The binder covered a surface of a bacterial DUF4157 domain-containing protein built mostly from short helical stretches and neighbouring loops, where charged side chains lay among nonpolar ones.

Target sequence: MIELLESWIDEINEAHKSDRRPCSVLQHQFEGYYRPELLRSSYFVVVKALPMPKMPELREAGLGDFLDNEDQLGGITYKDTYYLLPDVARDIGIHFHELVHVIQWRTLGARNFIQRYMEEIRRFGYSEKAPLEGMAYGLQRMFEKGVVSFDVEKKVVATL

Starting binder, a 66-residue minibinder: MDDLEELTDEEFFYLLSNPRGARRVRRYLRRNYDRYRGRRYPRYYYSPRDGRFYVRLDDDEYEELR

A model of the two together, with the target as the first chain:
Amino acid sequence: MIELLESWIDEINEAHKSDRRPCSVLQHQFEGYYRPELLRSSYFVVVKALPMPKMPELREAGLGDFLDNEDQLGGITYKDTYYLLPDVARDIGIHFHELVHVIQWRTLGARNFIQRYMEEIRRFGYSEKAPLEGMAYGLQRMFEKGVVSFDVEKKVVATL
Amino acid sequence: MDDLEELTDEEFFYLLSNPRGARRVRRYLRRNYDRYRGRRYPRYYYSPRDGRFYVRLDDDEYEELR
């Protein structure tokens, strides 16, 4: 199941390689928070509908309610690429949030991230109570409040 | 008002590619954090009349992006 999901994610990211934008367009916005190397190797795509997996194994794993409520999502991160609905694409706080997930994907590796994320969604639902989401929301709020810049990647790695 | 043109995504990210533009957007969000909470989408505009940028949260008044 995790291998099926990772393969699907790789296909989605490949399908969007010609229309994704590098996060380096945000380099001045995120100076002091995100390292330039991370921004150059991270991408986003503005899409009319978020790409969500449809494989039945996910429902059998208990994620059916999460999948059926995709309209509550403004964006979703798959490895080094995040996907945003048009209404949120200009909200720099949302970009900050999704880049935390890019770091989480990179740091844990795809299999471990998927496994942990699924377990957290099963136990806590899609909410700030889920630790991976909670970390992204907490760091987003610090950025939005204007906290003096800090190395987000270092903080995420230390907390995972 | 009638002469404000909403920025496209391309125009918005071009604004952010400039350090001054990036600072103005950051300053607005920081100054307005309490108003911004619970609101989903700041929207950004340009005025051909005065050459300045504006921002709006939901149905609030337009504010110059300083």

The binder's first helix lay against target residues including Val25, Leu26, Phe44 and Arg90. Its second ran from the target's His28 and Gln29 past Ile92 to Glu144 and Lys145. Nothing here was measured, and all structures and binding outcomes are predictions. Each mutant carried one edit to the binder and was compared with the baseline, the best design up to that point.

The first mutant, Y44A, ranked far lower than the starting design. The binder's Tyr44, in its first strand, had only grazed the target's Arg90, yet with alanine there the complex could not be modelled with confidence. So light a contact hardly explains this, and the ring may have been supporting the binder's own fold.

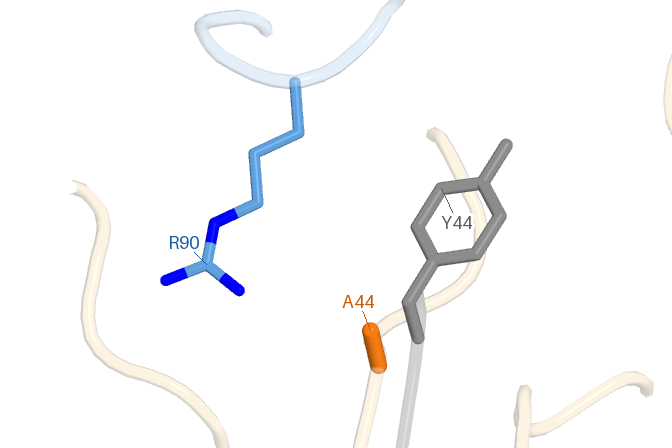
Y44A is shown near the target's Arg90, with the old side chain gray, the new one orange and target residues blue. The close-ups each come from a single predicted structure, whose polar contacts are dashed; some don't hold up in repeat predictions, and the text doesn't count them.

D9L was predicted to strengthen binding. Asp9, in the binder's first helix, had formed a salt bridge with the target's Arg90, whereas leucine nestled against both Arg90 and Val46. Elsewhere, the binder's Glu6 lost its own salt bridge to Arg90, and its Arg26 gained a hydrogen bond to the backbone of target Gln29. Exposed charge pairs compete with water, so burying nonpolar surface was plausibly the better bargain. Leu9 was carried forward in the new baseline.

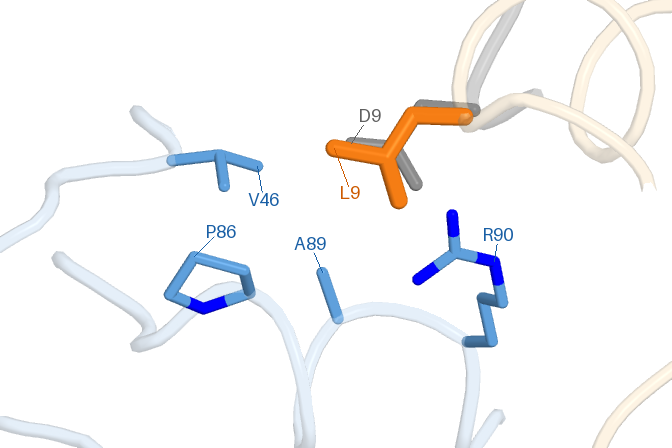
D9L is shown with the target's Val46, Pro86, Ala89 and Arg90.

With Y33D, the design came out far behind in the prediction. The binder's Tyr33, in the second helix, had rested on the target's Glu144 and Lys145, which the short aspartate scarcely reached. The target's Ile92 also exchanged binder Val25 for Phe12 as a partner. Losing the ring's broad surface probably hurt, and a negative charge near Glu144 may have added to the cost.

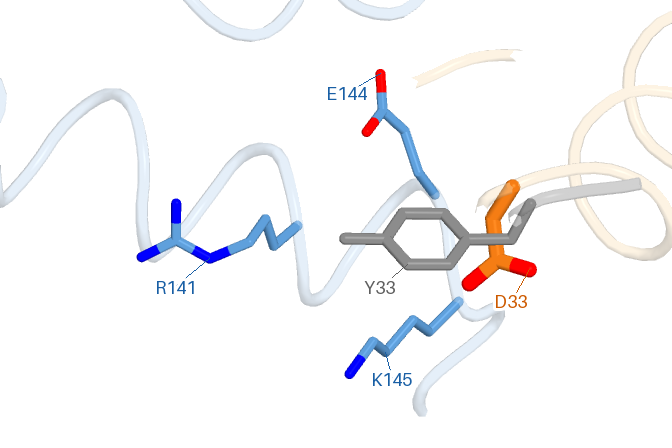
Y33D is shown with the target's Arg141, Glu144 and Lys145.

L7I ranked far below the baseline. In the loop before the binder's first helix, leucine and isoleucine made the same backbone hydrogen bond to the target's Arg90. Binder Phe12 gained contact with target Ile92, while binder Tyr36 no longer leaned on target Glu144. These shifts do not clearly explain the drop, though isoleucine branches closer to the backbone and may have fitted the loop poorly.

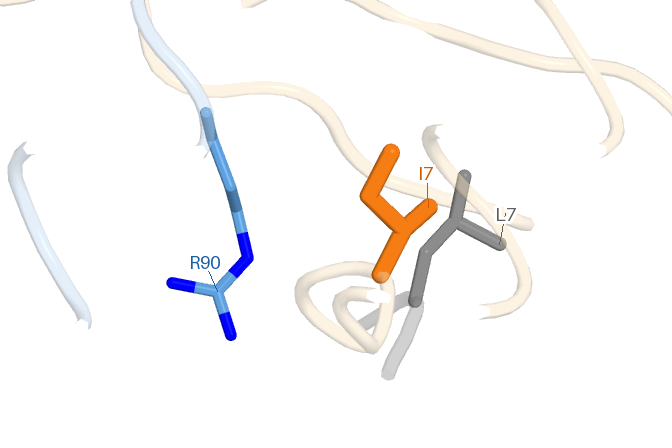
L7I is shown beside the target's Arg90.

L16S left the ranking essentially unchanged. Leu16, in the binder's first helix, had lain against the target's Gln29, and serine hydrogen-bonded to that residue instead. The binder's Ala22 lost its backbone hydrogen bond to Gln29, while its Val25 picked up contact with Gln29 and its Phe12 with target Ile92. Gains and losses apparently balanced, and the baseline kept leucine.

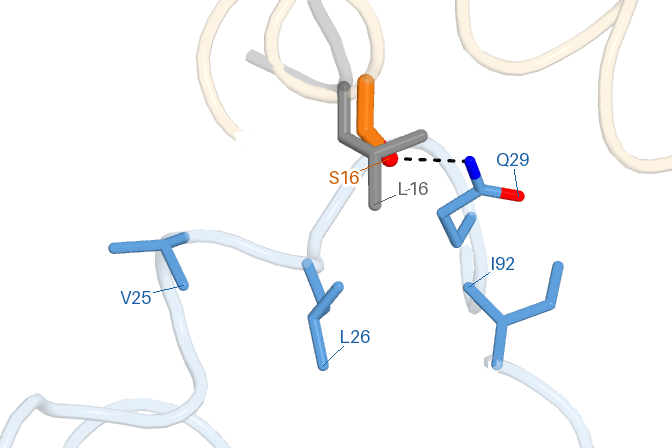
L16S is shown with the target's Val25, Leu26, Gln29 and Ile92.

The A22E mutant was expected to be a much weaker binder. Ala22, early in the binder's second helix, had sat against the target's His28 and Gln29, with a backbone hydrogen bond to the latter. Glutamate yielded no reliable model of the complex. Such a close approach probably left no room for a long, charged side chain.

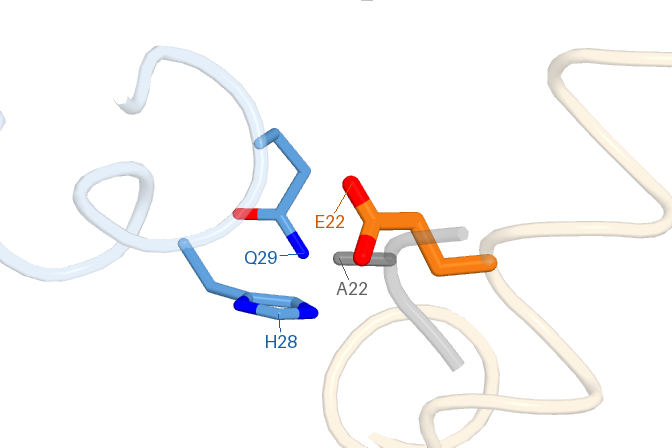
A22E is shown with the target's His28 and Gln29.

Y33W came out behind in the prediction. Where the binder's tyrosine had spanned the target's Glu144 and Lys145, tryptophan held only Lys145. The setback was milder than with aspartate, suggesting that an aromatic ring preserved part of the fit, although the larger one suited the site less well.

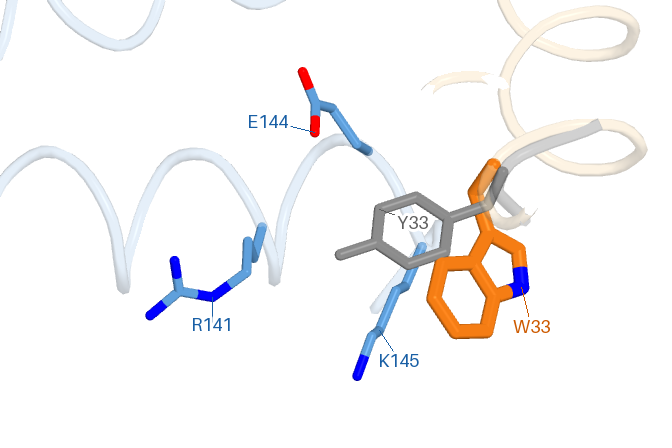
Y33W is shown with the target's Arg141, Glu144 and Lys145.

At the same position, Y33Q was predicted to weaken binding greatly. Glutamine still touched the target's Glu144 and Lys145, as tyrosine had, so the partners alone do not explain the result. Because glutamine is neutral, charge repulsion could not be the common cause of the losses here. Tyrosine's flat, rigid shape seemed to matter, and it stayed in the baseline.

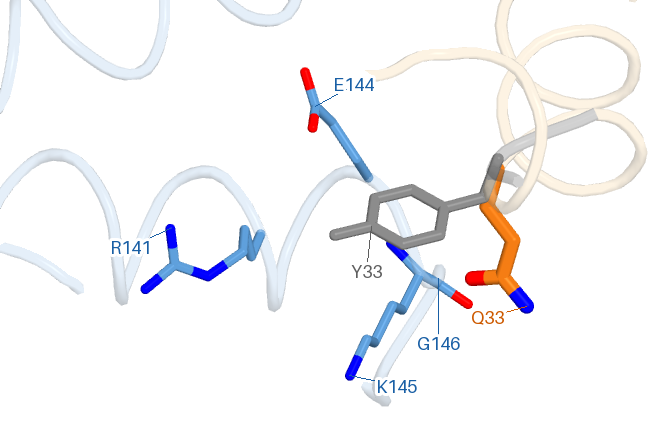
Y33Q is shown with the target's Arg141, Glu144, Lys145 and Gly146.

For T8S, the predicted binding was about the same. Threonine and serine each only brushed the target's Arg90 from the loop leading into the binder's first helix. The edit kept the hydroxyl and removed a methyl group that apparently contributed little. Thr8 was retained.

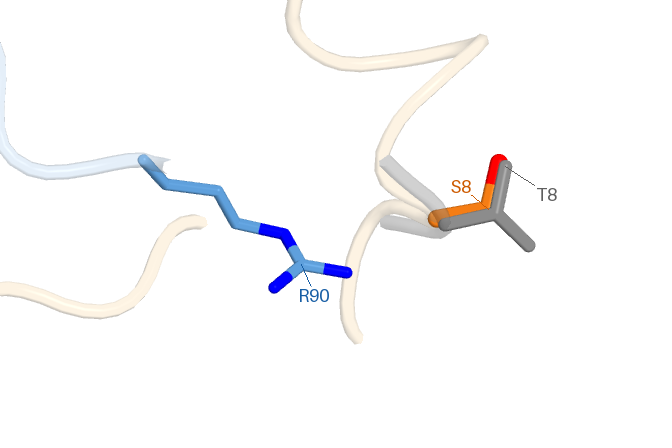
T8S is shown beside the target's Arg90.

F12K ranked far lower. Phe12, in the binder's first helix, had pressed against the target's Arg90 and, in several models, Ile92 as well. The lysine mutant could not be placed on the target with confidence. Replacing a ring that can lie along arginine with another positive charge probably both removed packing and introduced repulsion.

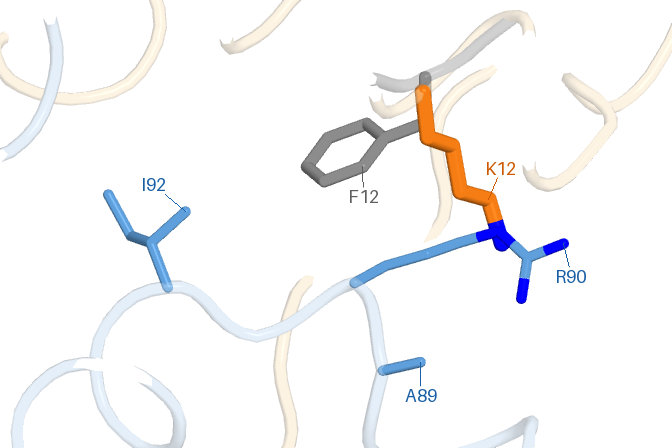
F12K, laid onto the earlier design's pose, is shown with the target's Ala89, Arg90 and Ile92.

R37D was expected to give a weaker binder. Neither arginine nor aspartate at this position in the binder's second helix kept a consistent contact with the target, so direct interactions offer no explanation. Reversing the charge may have unsettled the helix or altered longer-range electrostatics.

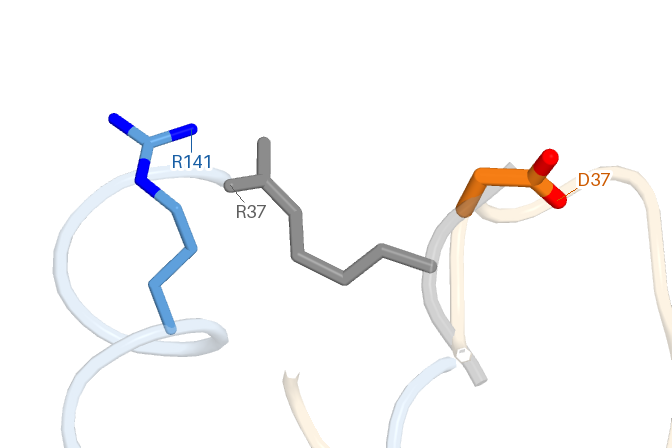
R37D is shown with the target's Arg141.

P42I came out ahead in the prediction. Pro42, in the binder's first strand, had only skimmed the target's Arg90, while isoleucine settled against Asp91. The binder's Arg26 moved its hydrogen bond from the backbone of target Gln29 to that of Phe143, and its Tyr41 lost contact with target Val88. Isoleucine favors strands far more than proline does, so both backbone preference and the new contact may have helped. Ile42 joined Leu9 in the baseline.

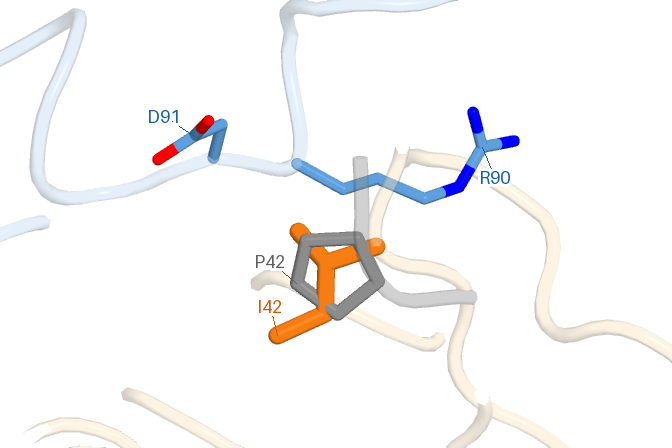
P42I is shown with the target's Arg90 and Asp91.

The D59P mutant fell far behind this baseline in the prediction. Asp59 lay in a binder loop with no lasting target contact, yet proline left the binding arrangement uncertain. The interface does not account for that. Proline restricts the backbone and lacks an amide hydrogen, so it may have disrupted a turn needed for folding.

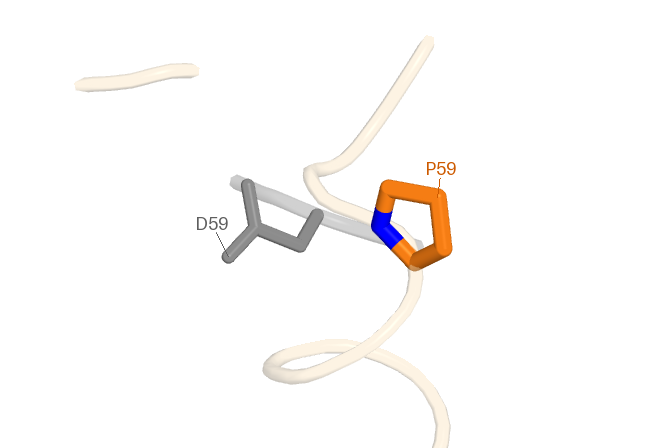
D59P is shown with no target residue close enough to be drawn.

L29R was predicted to weaken binding sharply. Leu29, in the binder's second helix, had covered the target's Ile92. Arginine formed a salt bridge with target Glu144 instead, and the binder shifted on the surface. Its Val25 left Ile92, and its Arg26 lost hydrogen bonds to the target's Tyr33 and the backbone of Phe143. The new charge pair apparently could not repay the loss of nonpolar packing and of those bonds.

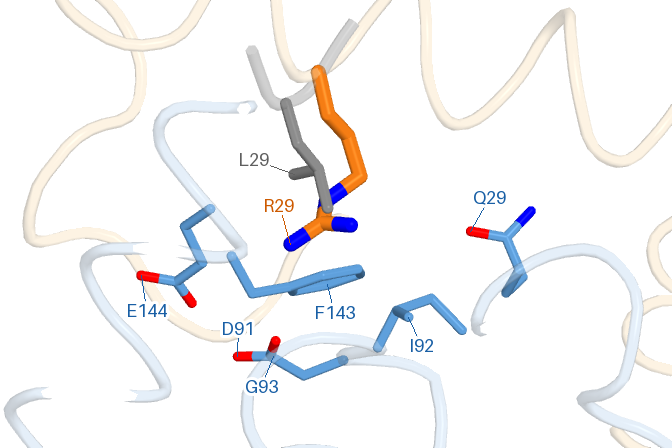
L29R is shown with target residues including Gln29, Ile92, Phe143 and Glu144.

With F13N, the design was expected to be a far weaker binder. From the binder's first helix, Phe13 had fitted among the target's Arg21, Val25, Leu26 and Phe44. No dependable bound structure emerged with asparagine. A small polar amide would probably leave this largely hydrophobic patch unfilled, removing an anchor.

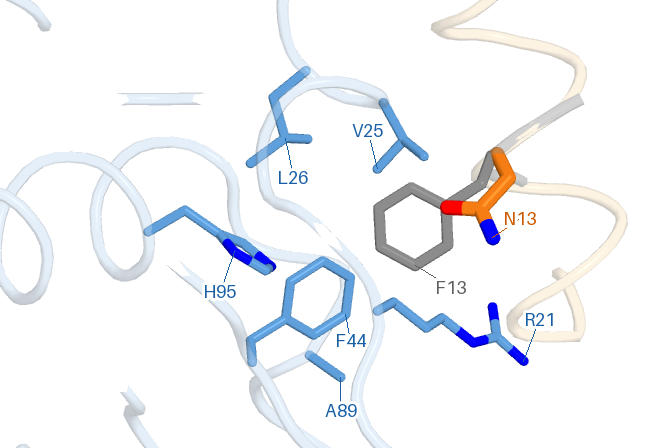
F13N is shown with target residues including Arg21, Val25, Leu26 and Phe44.

Y36W ranked much lower than the baseline. Tyr36, in the binder's second helix, had both lain against and hydrogen-bonded to the target's Asp91 and Glu144. Tryptophan kept only nonbonded contact with Glu144. Binder Leu16 gained contact with target Ile92, but binder Phe13, Ile42 and Tyr44 lost touch with target Val25, Asp91 and Arg90, respectively. Losing the hydroxyl and accommodating a bulkier ring probably disturbed the wider fit.

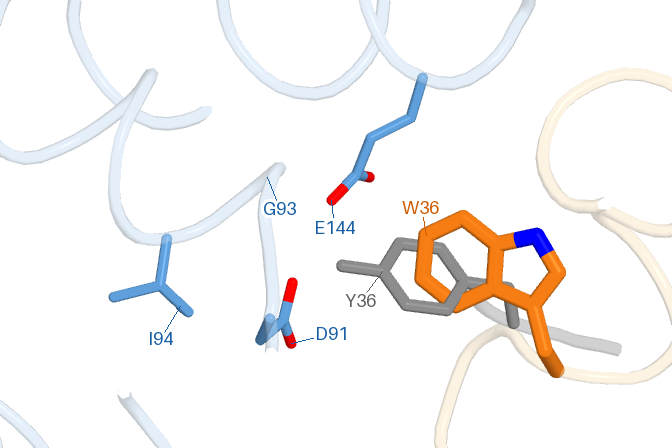
Y36W is shown with the target's Asp91, Gly93, Ile94 and Glu144.

The best design overall therefore carried D9L and P42I. It ranked far higher than the starting design, and its interface was predicted with confidence.

Final binder: MDDLEELTLEEFFYLLSNPRGARRVRRYLRRNYDRYRGRRYIRYYYSPRDGRFYVRLDDDEYEELR

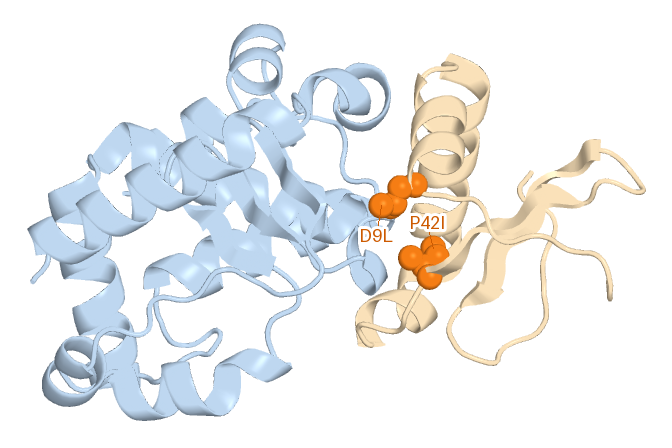
The final complex is shown with the target pale blue, the binder pale orange and the side chains changed by D9L and P42I as orange spheres.

Taken together, the predictions favored nonpolar and aromatic side chains across this target, despite its many charges. On the binder's first helix, that meant leucine at position 9 against the target's Val46 and Arg90, phenylalanine at 12 beside Arg90 and Ile92, and phenylalanine at 13 in the patch around Leu26 and Phe44. On the second helix, they favored a small residue at 22 against target His28 and Gln29, leucine at 29 over Ile92, tyrosine at 33 across Glu144 and Lys145, and tyrosine at 36 hydrogen-bonding to Asp91 and Glu144. In the binder's strand, isoleucine at 42 suited the surface by target Asp91, while positions 8 and 16 tolerated serine.

The predictions argued against putting charged or polar residues at the binder's nonpolar anchors, even where a salt bridge could form, and against enlarging Ala22 to glutamate or either second-helix interface tyrosine to tryptophan. They also favored keeping the binder's Leu7, Arg37, Tyr44 and Asp59, whose side chains did little visible work on the target but may have held the binder in shape.